Side-chain replacements in a minibinder against a DUF58 domain-containing protein

The target was a bacterial DUF58 domain-containing protein.

Target sequence: MIPKELIQKVKSLEIKTRKIVDSTFSGNYQSAFKGKGLNFADLRSYQVGDDVRSINWKVSARSSDTHVNLFEEERELNVIILVDVSGSGYFGSREKTKMDMAAEIAAVLGFSAVNNSDKVGLLLFSDVVERFIPPKKGKEHMLRILRDIYYTSPSSKQTNISVSMTHIMNMVKKRSVIFLISDFLDHHYLKSMKIVAKKHDLVPIVIEDSREIELPKSGILALEDQESGQVMYVNSGSASVRKAYHNMKYASRLEQDRHFRSMNCDSIRLNTVDDYVLPLIRFFNKRLQRL

Starting binder sequence: MKVDFAPKAAELYNRVVIGVKRGEYNFEEVYEEIKGWTLSEQIVLYFMTLQYKEMYYGQLSEEARRFLERIMEALEELAAQ

Structure prediction before any mutation:
């Protein structure tokens, strides 16, 4: 049974994001992933009935005959949105904010793809694959995707990005655009991401909270290493400890960005306390500049 | 709070702590490992060493404190390169 609250949340998200998509994103999306809407394919001599707007005036001025541009229809894309739904997405105010932002980003990207007649798929994961929806066209399909993002309760609080990468390689044969939305609190994803990035257009979207880059001033805190489960107790009242922690997190961020660049992935880093629209626009503009 | 420590740094840190508890202060062995590390690995070990020294300061001997300080100084020098 689908609760009324879920239906209203999905509808509200569609309405909220539609304005962004219609006014700002659809053109930026198209430019970043498809180039211009039609690709020039060839020239041929003008024939009665051809659209005069397709005439290549430069070539026609240099030849003894009028020529028209031939265009090919833009290729349809497969877009697959991967969302990390591990326990960090459902509890605590910071984790709830990350999941809300992930859903909004998925809506903006998915509806932009729908508006461009692209296919949209979904993969929800924790340390296992929680849900996979193959790419399909249409607004109603995208609304189903959004319901599944909100409706799915992950079976695990743990994160394994490599499981999602392996699933993509097994189940998605056609070269696709893959948006990987996660806070990337996982250690063993580089090898599997490199494999996917060779075949697909992989776009990591890192969702972070800048308040988590700082230790709060809160006395003795427990830090748990995600890989080993080792717990370290730290004195967050110490200014030198807080500074060293900040430097450590900042260095980790820079190293992560370097790794994404080394696998030719354009990545997006988003902060839950800031607007996500401008960073997404900047990202799409950056891809356009690369031509 | 969840963190993602560099494995090399966490492994060496644990050996350093075990050594300190045993009164073993093998700076040369630590230096030989860290001199080839990435900056990120070095900074993680610096954080872990600093917080250990500060958390357990009153329980550490003068020798242990000096050993940990020497490790931190080496990490600072390496990071400056």
């Amino acid at each position: 049974m689908i609760p009324k609250e879920l239906i209203q949340k999905v509808k509200s998200l569609e309405i909220k994001t539609r304005k962004i998509v219609d006014s700002t994103f659809s053109g930026n999306y198209q430019s970043a992933f498809k180039g211009k809407g039609l690709n020039f394919a060839d020239l041929r001599s003008y024939q009665v009935g051809d659209d005069v707007r397709s005439i290549n005036w430069k070539v026609s001025a240099r030849s003894s005959d009028t020529h028209v541009n031939l265009f090919e229809e833009e290729r349809e894309l497969n877009v697959i949105i991967l969302v990390d739904v591990s326990g960090s997405g459902y509890f605590g105010s910071r984790e709830k904010t990350k999941m809300d932002m992930a859903a909004e980003i998925a809506a903006v990207l998915g509806f932009s793809a729908v508006n461009n007649s692209d296919k949209v798929g979904l993969l929800l994961f924790s340390d296992v694959v929680e849900r996979f929806i193959p790419p399909k066209k249409g607004k109603e399909h995208m609304l189903r995707i959004l319901r599944d993002i909100y409706y799915t309760s992950p079976s695990s609080k743990q994160t394994n990005i490599s499981v999602s990468m392996t699933h993509i390689m097994n189940m998605v044969k056609k070269r696709s655009v893959i948006f990987l939305i996660s806070d990337f609190l996982d250690h063993h994803y580089l090898k599997s991401m490199k494999i996917v990035a060779k075949k697909h257009d992989l776009v990591p979207i890192v969702i972070e909270d800048s308040r988590e880059i700082e230790l709060p001033k809160s006395g003795i805190l427990a830090l748990e290493d995600q890989e080993s489960g080792q717990v370290m107790y730290v004195n967050s009242g110490s200014a030198s400890v807080r500074k060293a922690y900040h430097n450590m997190k900042y260095a980790s961020r820079l190293e992560q960005d370097r790794h994404f660049r080394s696998m030719n992935c354009d990545s997006i880093r988003l902060n839950t306390v800031d607007d996500y629209v401008l960073p997404l626009i900047r990202f799409f503009n950056k891809r356009l500049q690369r031509l | 709070m969840k963190v993602d420590f560099a494995p090399k740094a966490a492994e060496l840190y644990n050996r350093v702590v075990i050594g300190v508890k045993r009164g073993e202060y093998n700076f040369e062995e630590v230096y030989e490992e860290i001199k080839g590390w990435t900056l990120s690995e070095q900074i993680v070990l610096y954080f872990m060493t600093l917080q250990y020294k500060e958390m357990y300061y009153g329980q550490l001997s003068e020798e242990a404190r000096r050993f940990l300080e020497r490790i931190m100084e080496a990490l600072e020098e390496l990071a400056a390169q």

All structures, and the direction of every change in binding, were computed predictions that were not checked by experiment.

1. The combination of V3D, D4Y, T38I and F47Y gave a large predicted loss of binding, and the starting sequence remained the working design. The mutant could not be placed reliably on the target, so its contacts were unknown. Originally, binder Val3 lay against target Leu223 and Tyr245, within a strand paired with the target backbone. Binder Phe47, in helix 3, met the same residues as well as target Ala244 and Met248. In the binder's loops, Asp4 hydrogen-bonded to target His187, and Thr38 grazed target Glu255. A charge at position 3 or a hydroxyl at position 47 may have suited the largely nonpolar patch poorly, but no replacement could be blamed individually.

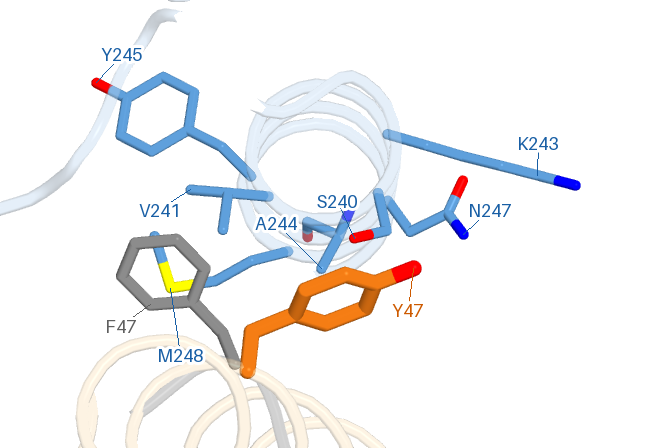
F47Y, overlaid on the earlier pose near target Ala244, Tyr245 and Met248, with the old side chain in gray, the new one in orange and target residues in blue. In every panel, a dashed line is a polar contact in that particular model; some don't hold up in repeat predictions, and the text doesn't count them.

2. S40Y was predicted to improve binding and entered the working design. Binder Ser40, in helix 3, had hydrogen-bonded to target Glu255. Tyrosine gave up that bond but lay along Ala251, Ser252 and Glu255 of a target helix, and this broader coverage may explain the gain. Elsewhere, binder Gln51 exchanged its contact with target Met232 for hydrogen bonds to the backbone of target Tyr233 and Asn235, while binder Glu54 lost its bond to target Ser240.

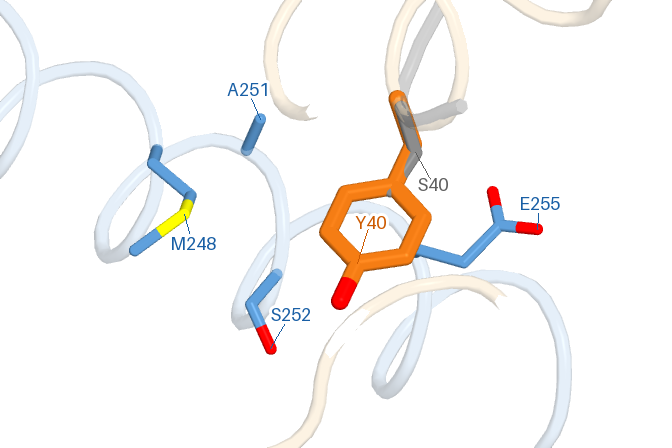
S40Y beside target Met248, Ala251, Ser252 and Glu255.

3. V44H produced a predicted gain and was carried forward. Valine at this helix 3 position had rested on target Met248. Histidine kept that contact and added a hydrogen bond to target Ser252, suggesting that a ring with polar nitrogens suited the boundary between nonpolar and polar surface. Binder Phe5 and Gln51 also gained contact with target Met232, although Gln51 lost its bonds to the target backbone and binder Asp4 lost its bond to target His187.

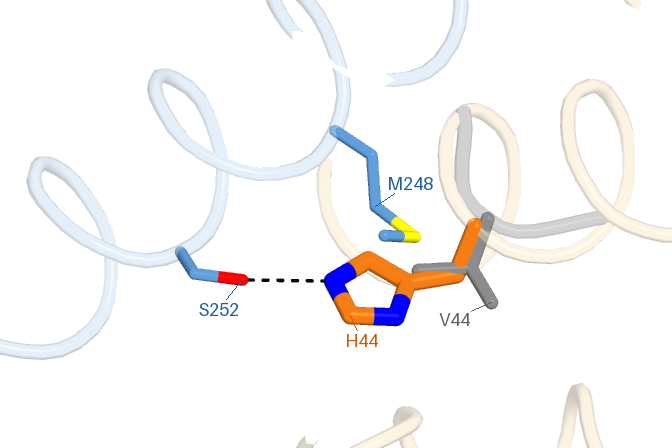
V44H with target Met248 and Ser252.

4. Together, D4N, Y40S, I43A and Q51N were predicted to be beneficial, and this mutant became the working design. Binder Asn4 stayed against target Leu185 and His187. It lacked the aspartate's bond to the backbone of target Asp186, but it also removed a negative charge close to target Asp225. The restored binder Ser40 hydrogen-bonded to target Ser252, and nearby binder Thr38 gained a bond to target Glu255. Binder Ala43 kept contact with target Met248 but no longer reached Asn247 or Ala251. Whereas binder Gln51 had leaned on target Met232 and Val234, the shorter Asn51 retained Val234 and bonded to the backbone of target Tyr233 and Asn235. Reduced repulsion and new hydrogen bonds plausibly outweighed the lost contacts, though the individual contributions were not separated.

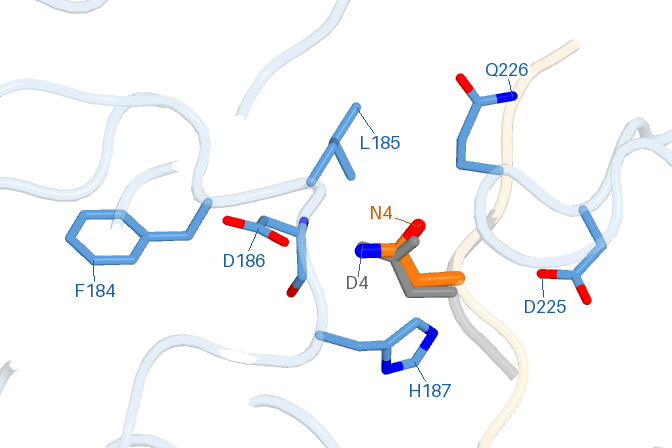
D4N among target Leu185, Asp186, His187 and Asp225.

5. N51W left predicted binding essentially unchanged and was not adopted. Tryptophan spread across Met232, Tyr233 and Val234 of the target strand, preserving the asparagine's backbone bond to Tyr233 but not that to Asn235. Binder Phe47 lost contact with target Val234, and binder Met55 with target Ile220 and Asn235. The larger ring may have gained about as much as its neighbors gave up.

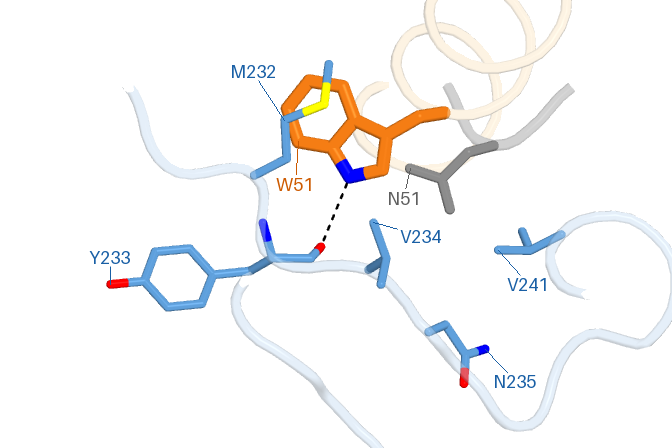
N51W alongside target Met232, Tyr233, Val234 and Asn235.

6. V3Y was predicted to be neutral, so valine was retained. Binder Tyr3 maintained the backbone hydrogen bonds to target Glu224 and Gln226 and still touched Leu223, though no longer Asp225. Binder Phe47 picked up a contact with target Met232. Strand pairing relies on main-chain atoms, which may be why a much larger side chain made little difference.

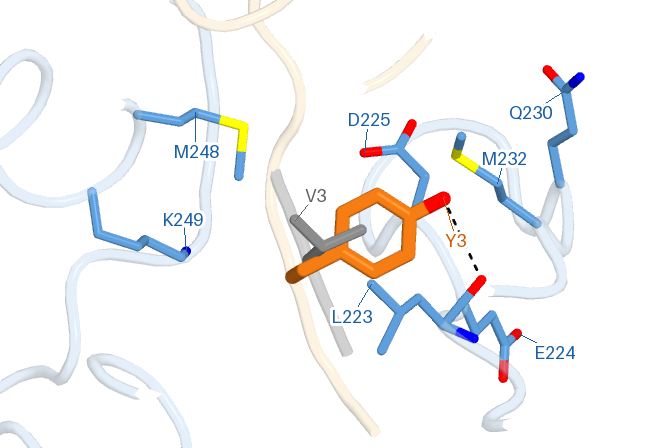
V3Y near target Leu223, Glu224, Asp225 and Met248.

7. The mutant carrying K2N, V3M, G36E and M48L showed no clear change in predicted binding and was set aside. Binder Asn2 added a hydrogen bond to target Gln226, which lysine had only contacted. Binder Met3 preserved the strand pairing while its side chain shifted from target Leu223 and Asp225 to Met248 and Lys249. Binder Leu48 met target Met232 as methionine had, and position 36 in helix 2 made no lasting contact in either form. Binder Phe5 lost its backbone bond to target Asp225, and binder Tyr13 parted from target Met232, so small gains and losses may have canceled.

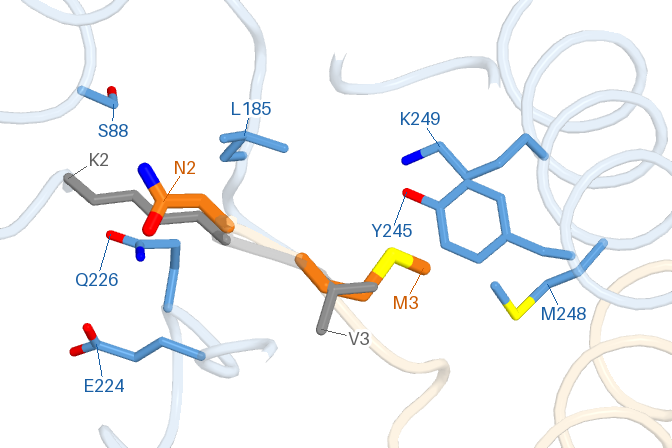
V3M and K2N with target Glu224, Gln226, Met248 and Lys249.

8. With V3N, N14R, A43F and N51L, predicted binding was about the same, and the working design was kept. Binder Asn3 held the strand pairing and hydrogen-bonded to target Lys249, in place of valine's side-chain contacts. In helix 1, binder Asn14 had only brushed target Gln230, and arginine found no stable partner. Binder Phe43 extended beyond target Met248 to Asn247 and Ala251. Binder Leu51 traded bonds to the target backbone for nonpolar contact with target Met232, Val234 and Val241, while binder Leu50 and Met55 lost some of their contacts. In this combination, the extra bulk brought no net advantage.

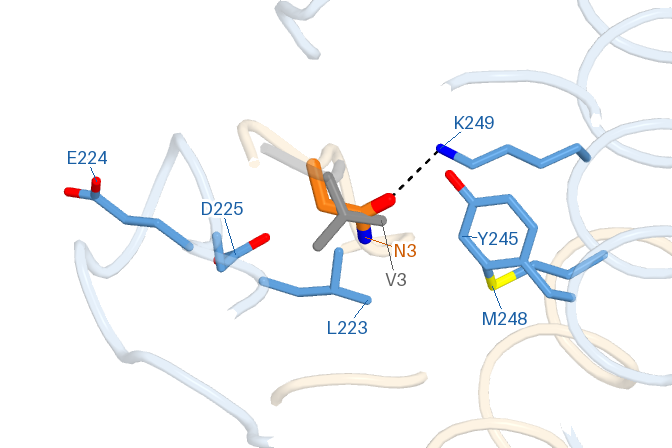
V3N near target Leu223, Glu224, Asp225 and Lys249.

9. N51I was expected neither to enhance nor to reduce affinity and was not retained. Isoleucine could not form the asparagine's hydrogen bonds to the target backbone, but it fitted against target Met232, Val234 and Val241. Target Val234 also gained contact with binder Met55 and lost it with binder Phe47. Nonpolar packing at position 51 apparently compensated for the missing bonds.

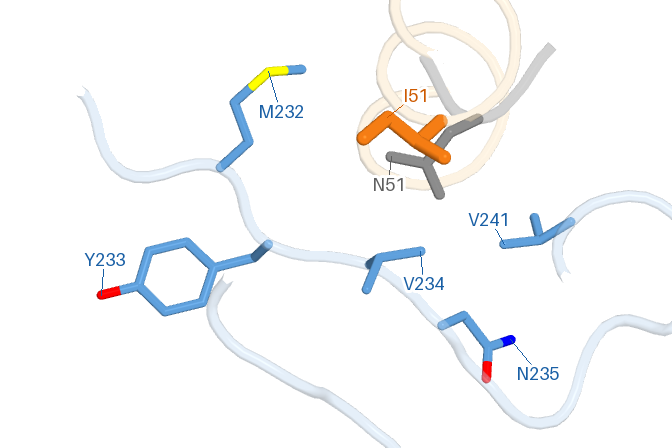
N51I facing target Met232, Val234 and Val241.

10. Predicted binding was unchanged by L50T, and leucine stayed in the working design. Both side chains at this helix 3 position contacted target Ser240 and Val241, and in the mutant binder Asn51 also reached Val241. Threonine, with a hydroxyl and a methyl group, seemed an adequate match for this partly polar surface.

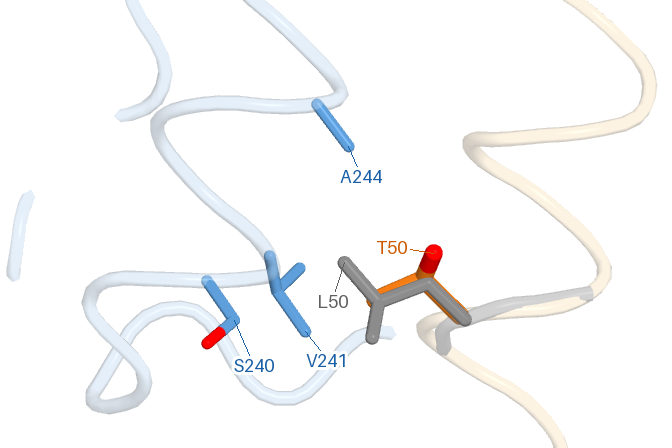
L50T beside target Ser240, Val241 and Ala244.

11. N51M gave neither a predicted gain nor a loss, so asparagine was kept. Methionine ran along target Met232, Tyr233 and Val234 without hydrogen-bonding to their backbone. Binder Glu54 gained contact with target Val241, while binder Met55 lost contact with target Asn235. This again suggested that packing and hydrogen bonding were roughly interchangeable at this site.

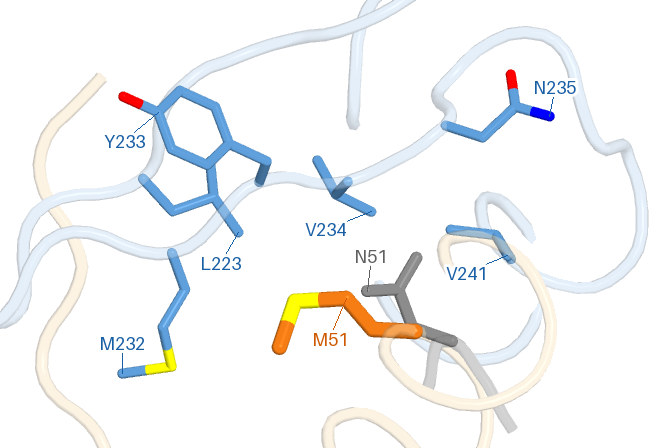
N51M with target Met232, Tyr233, Val234 and Asn235.

12. The replacement Q42W was predicted to be neutral and was not carried forward. Although position 42 lay in helix 3, which supplied much of the interface, neither glutamine nor tryptophan made a persistent contact with the target. The added aromatic surface presumably had nothing on the target to bury itself against.

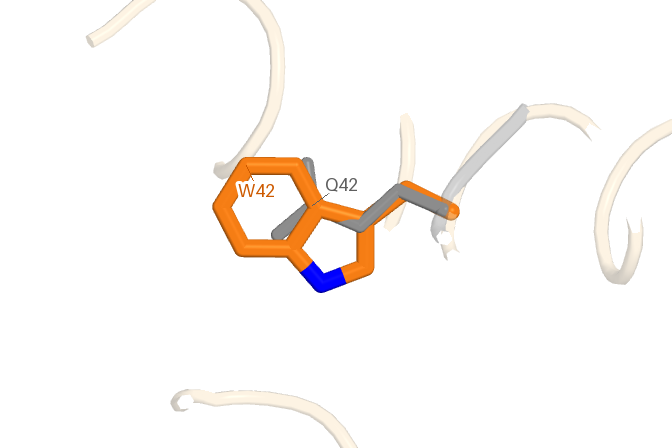
Q42W, with no target residue near enough to be drawn.

13. E41G had no appreciable effect on predicted binding, and glutamate was retained. Neither residue at this helix 3 position engaged the target steadily, which probably explained why removing the charge mattered little. Glycine generally destabilizes helices, but no such cost was evident in the binding prediction.

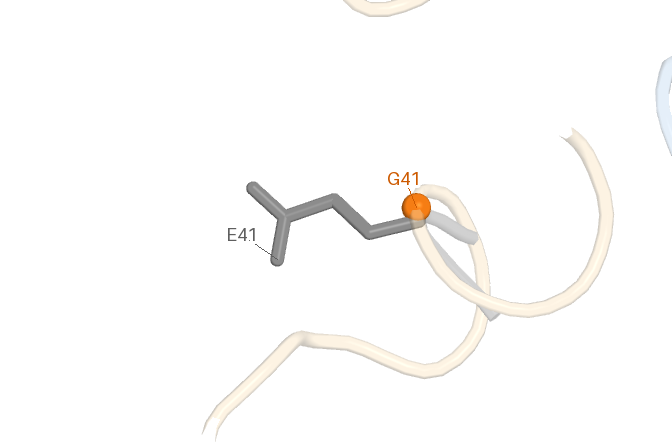
E41G, with no target residue within drawing range.

14. M55V left predicted binding about where it had been and was not adopted. Binder Met55, in helix 3, had reached target Ile220, Tyr233 and Asn235, whereas the shorter valine only skimmed the latter two. The reduced contact was not reflected in the outcome, implying that the methionine's long reach contributed little.

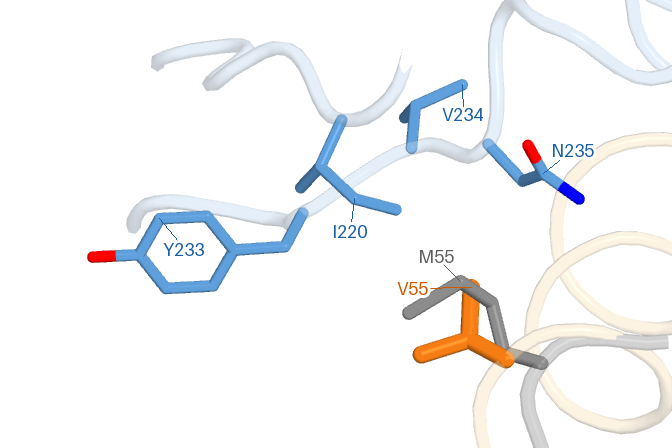
M55V near target Ile220, Tyr233, Val234 and Asn235.

15. Combining P7L, T38Y, E54D and M55G was predicted to impair binding severely, and the working design was left as it was. No dependable bound arrangement was obtained, so only the former contacts could be examined. Binder Pro7, in helix 1, had rested against target His187, and binder Thr38 had hydrogen-bonded to target Glu255. Binder Glu54 had bonded to target Ser238 and Ser240, which a shorter aspartate might fail to reach. Glycine at position 55 removed the side chain that had met target Ile220, Tyr233 and Asn235, and may have loosened the helix more than the tolerated valine did. Any of these changes, or several together, could have caused the loss.

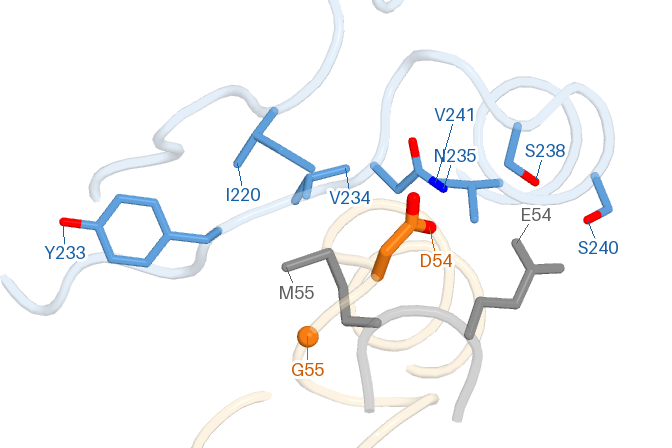
M55G and E54D, overlaid on the earlier pose near target Ile220, Tyr233, Asn235, Ser238 and Ser240.

The best design overall was mutant 4, whose predicted binding was greatly improved over the start and whose interface was modelled with confidence. It differed from the starting binder by D4N, I43A, V44H and Q51N, position 40 having returned to serine.

Final binder sequence: MKVNFAPKAAELYNRVVIGVKRGEYNFEEVYEEIKGWTLSEQAHLYFMTLNYKEMYYGQLSEEARRFLERIMEALEELAAQ

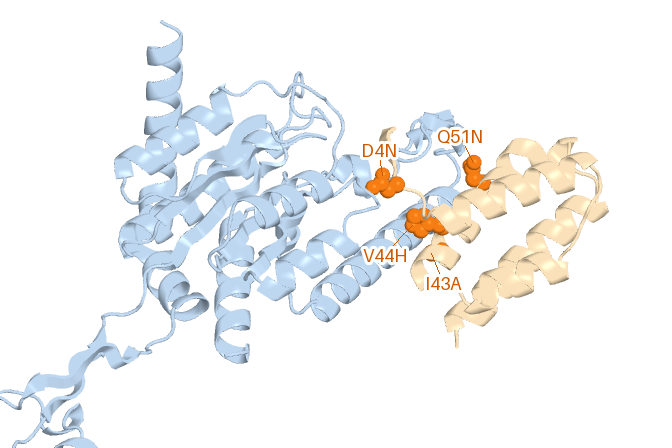
The whole final complex, with the target in pale blue, the binder in pale orange and side chains that differ from the start as orange spheres.

The predictions favored a binder that paired a short strand with the target and laid helix 3 across the adjoining nonpolar surface. Binder positions 1 and 3 supplied backbone bonds to target Ala222, Glu224 and Gln226, and position 3 accepted varied uncharged side chains. Binder Phe5, Phe47 and Met48 provided hydrophobic cover for target Leu223, Met232, Val234, Tyr245 and Met248.

Around that center, the favored design used polar side chains. Histidine at binder position 44, touching target Met248 while bonding to Ser252, was the only retained replacement with a predicted benefit on its own. Binder Thr38, Ser40 and Glu54 added hydrogen bonds, although tyrosine at position 40 had been preferred in an earlier background. A neutral residue at position 4, near target Asp225, and a small one at position 43 were supported only as part of a group. Position 51 was served about equally by asparagine bonding to the target backbone or by a hydrophobic side chain.

The predictions gave no reason to alter the noncontacting positions 41 and 42, or to insist on long side chains at 50 and 55. They weighed strongly against one combination that included aspartate at 3 and tyrosine at 47, and another that included aspartate at 54 and glycine at 55. Adding charge or polarity to the hydrophobic center and trimming positions 54 and 55 together therefore appeared best avoided, although neither was tested in isolation.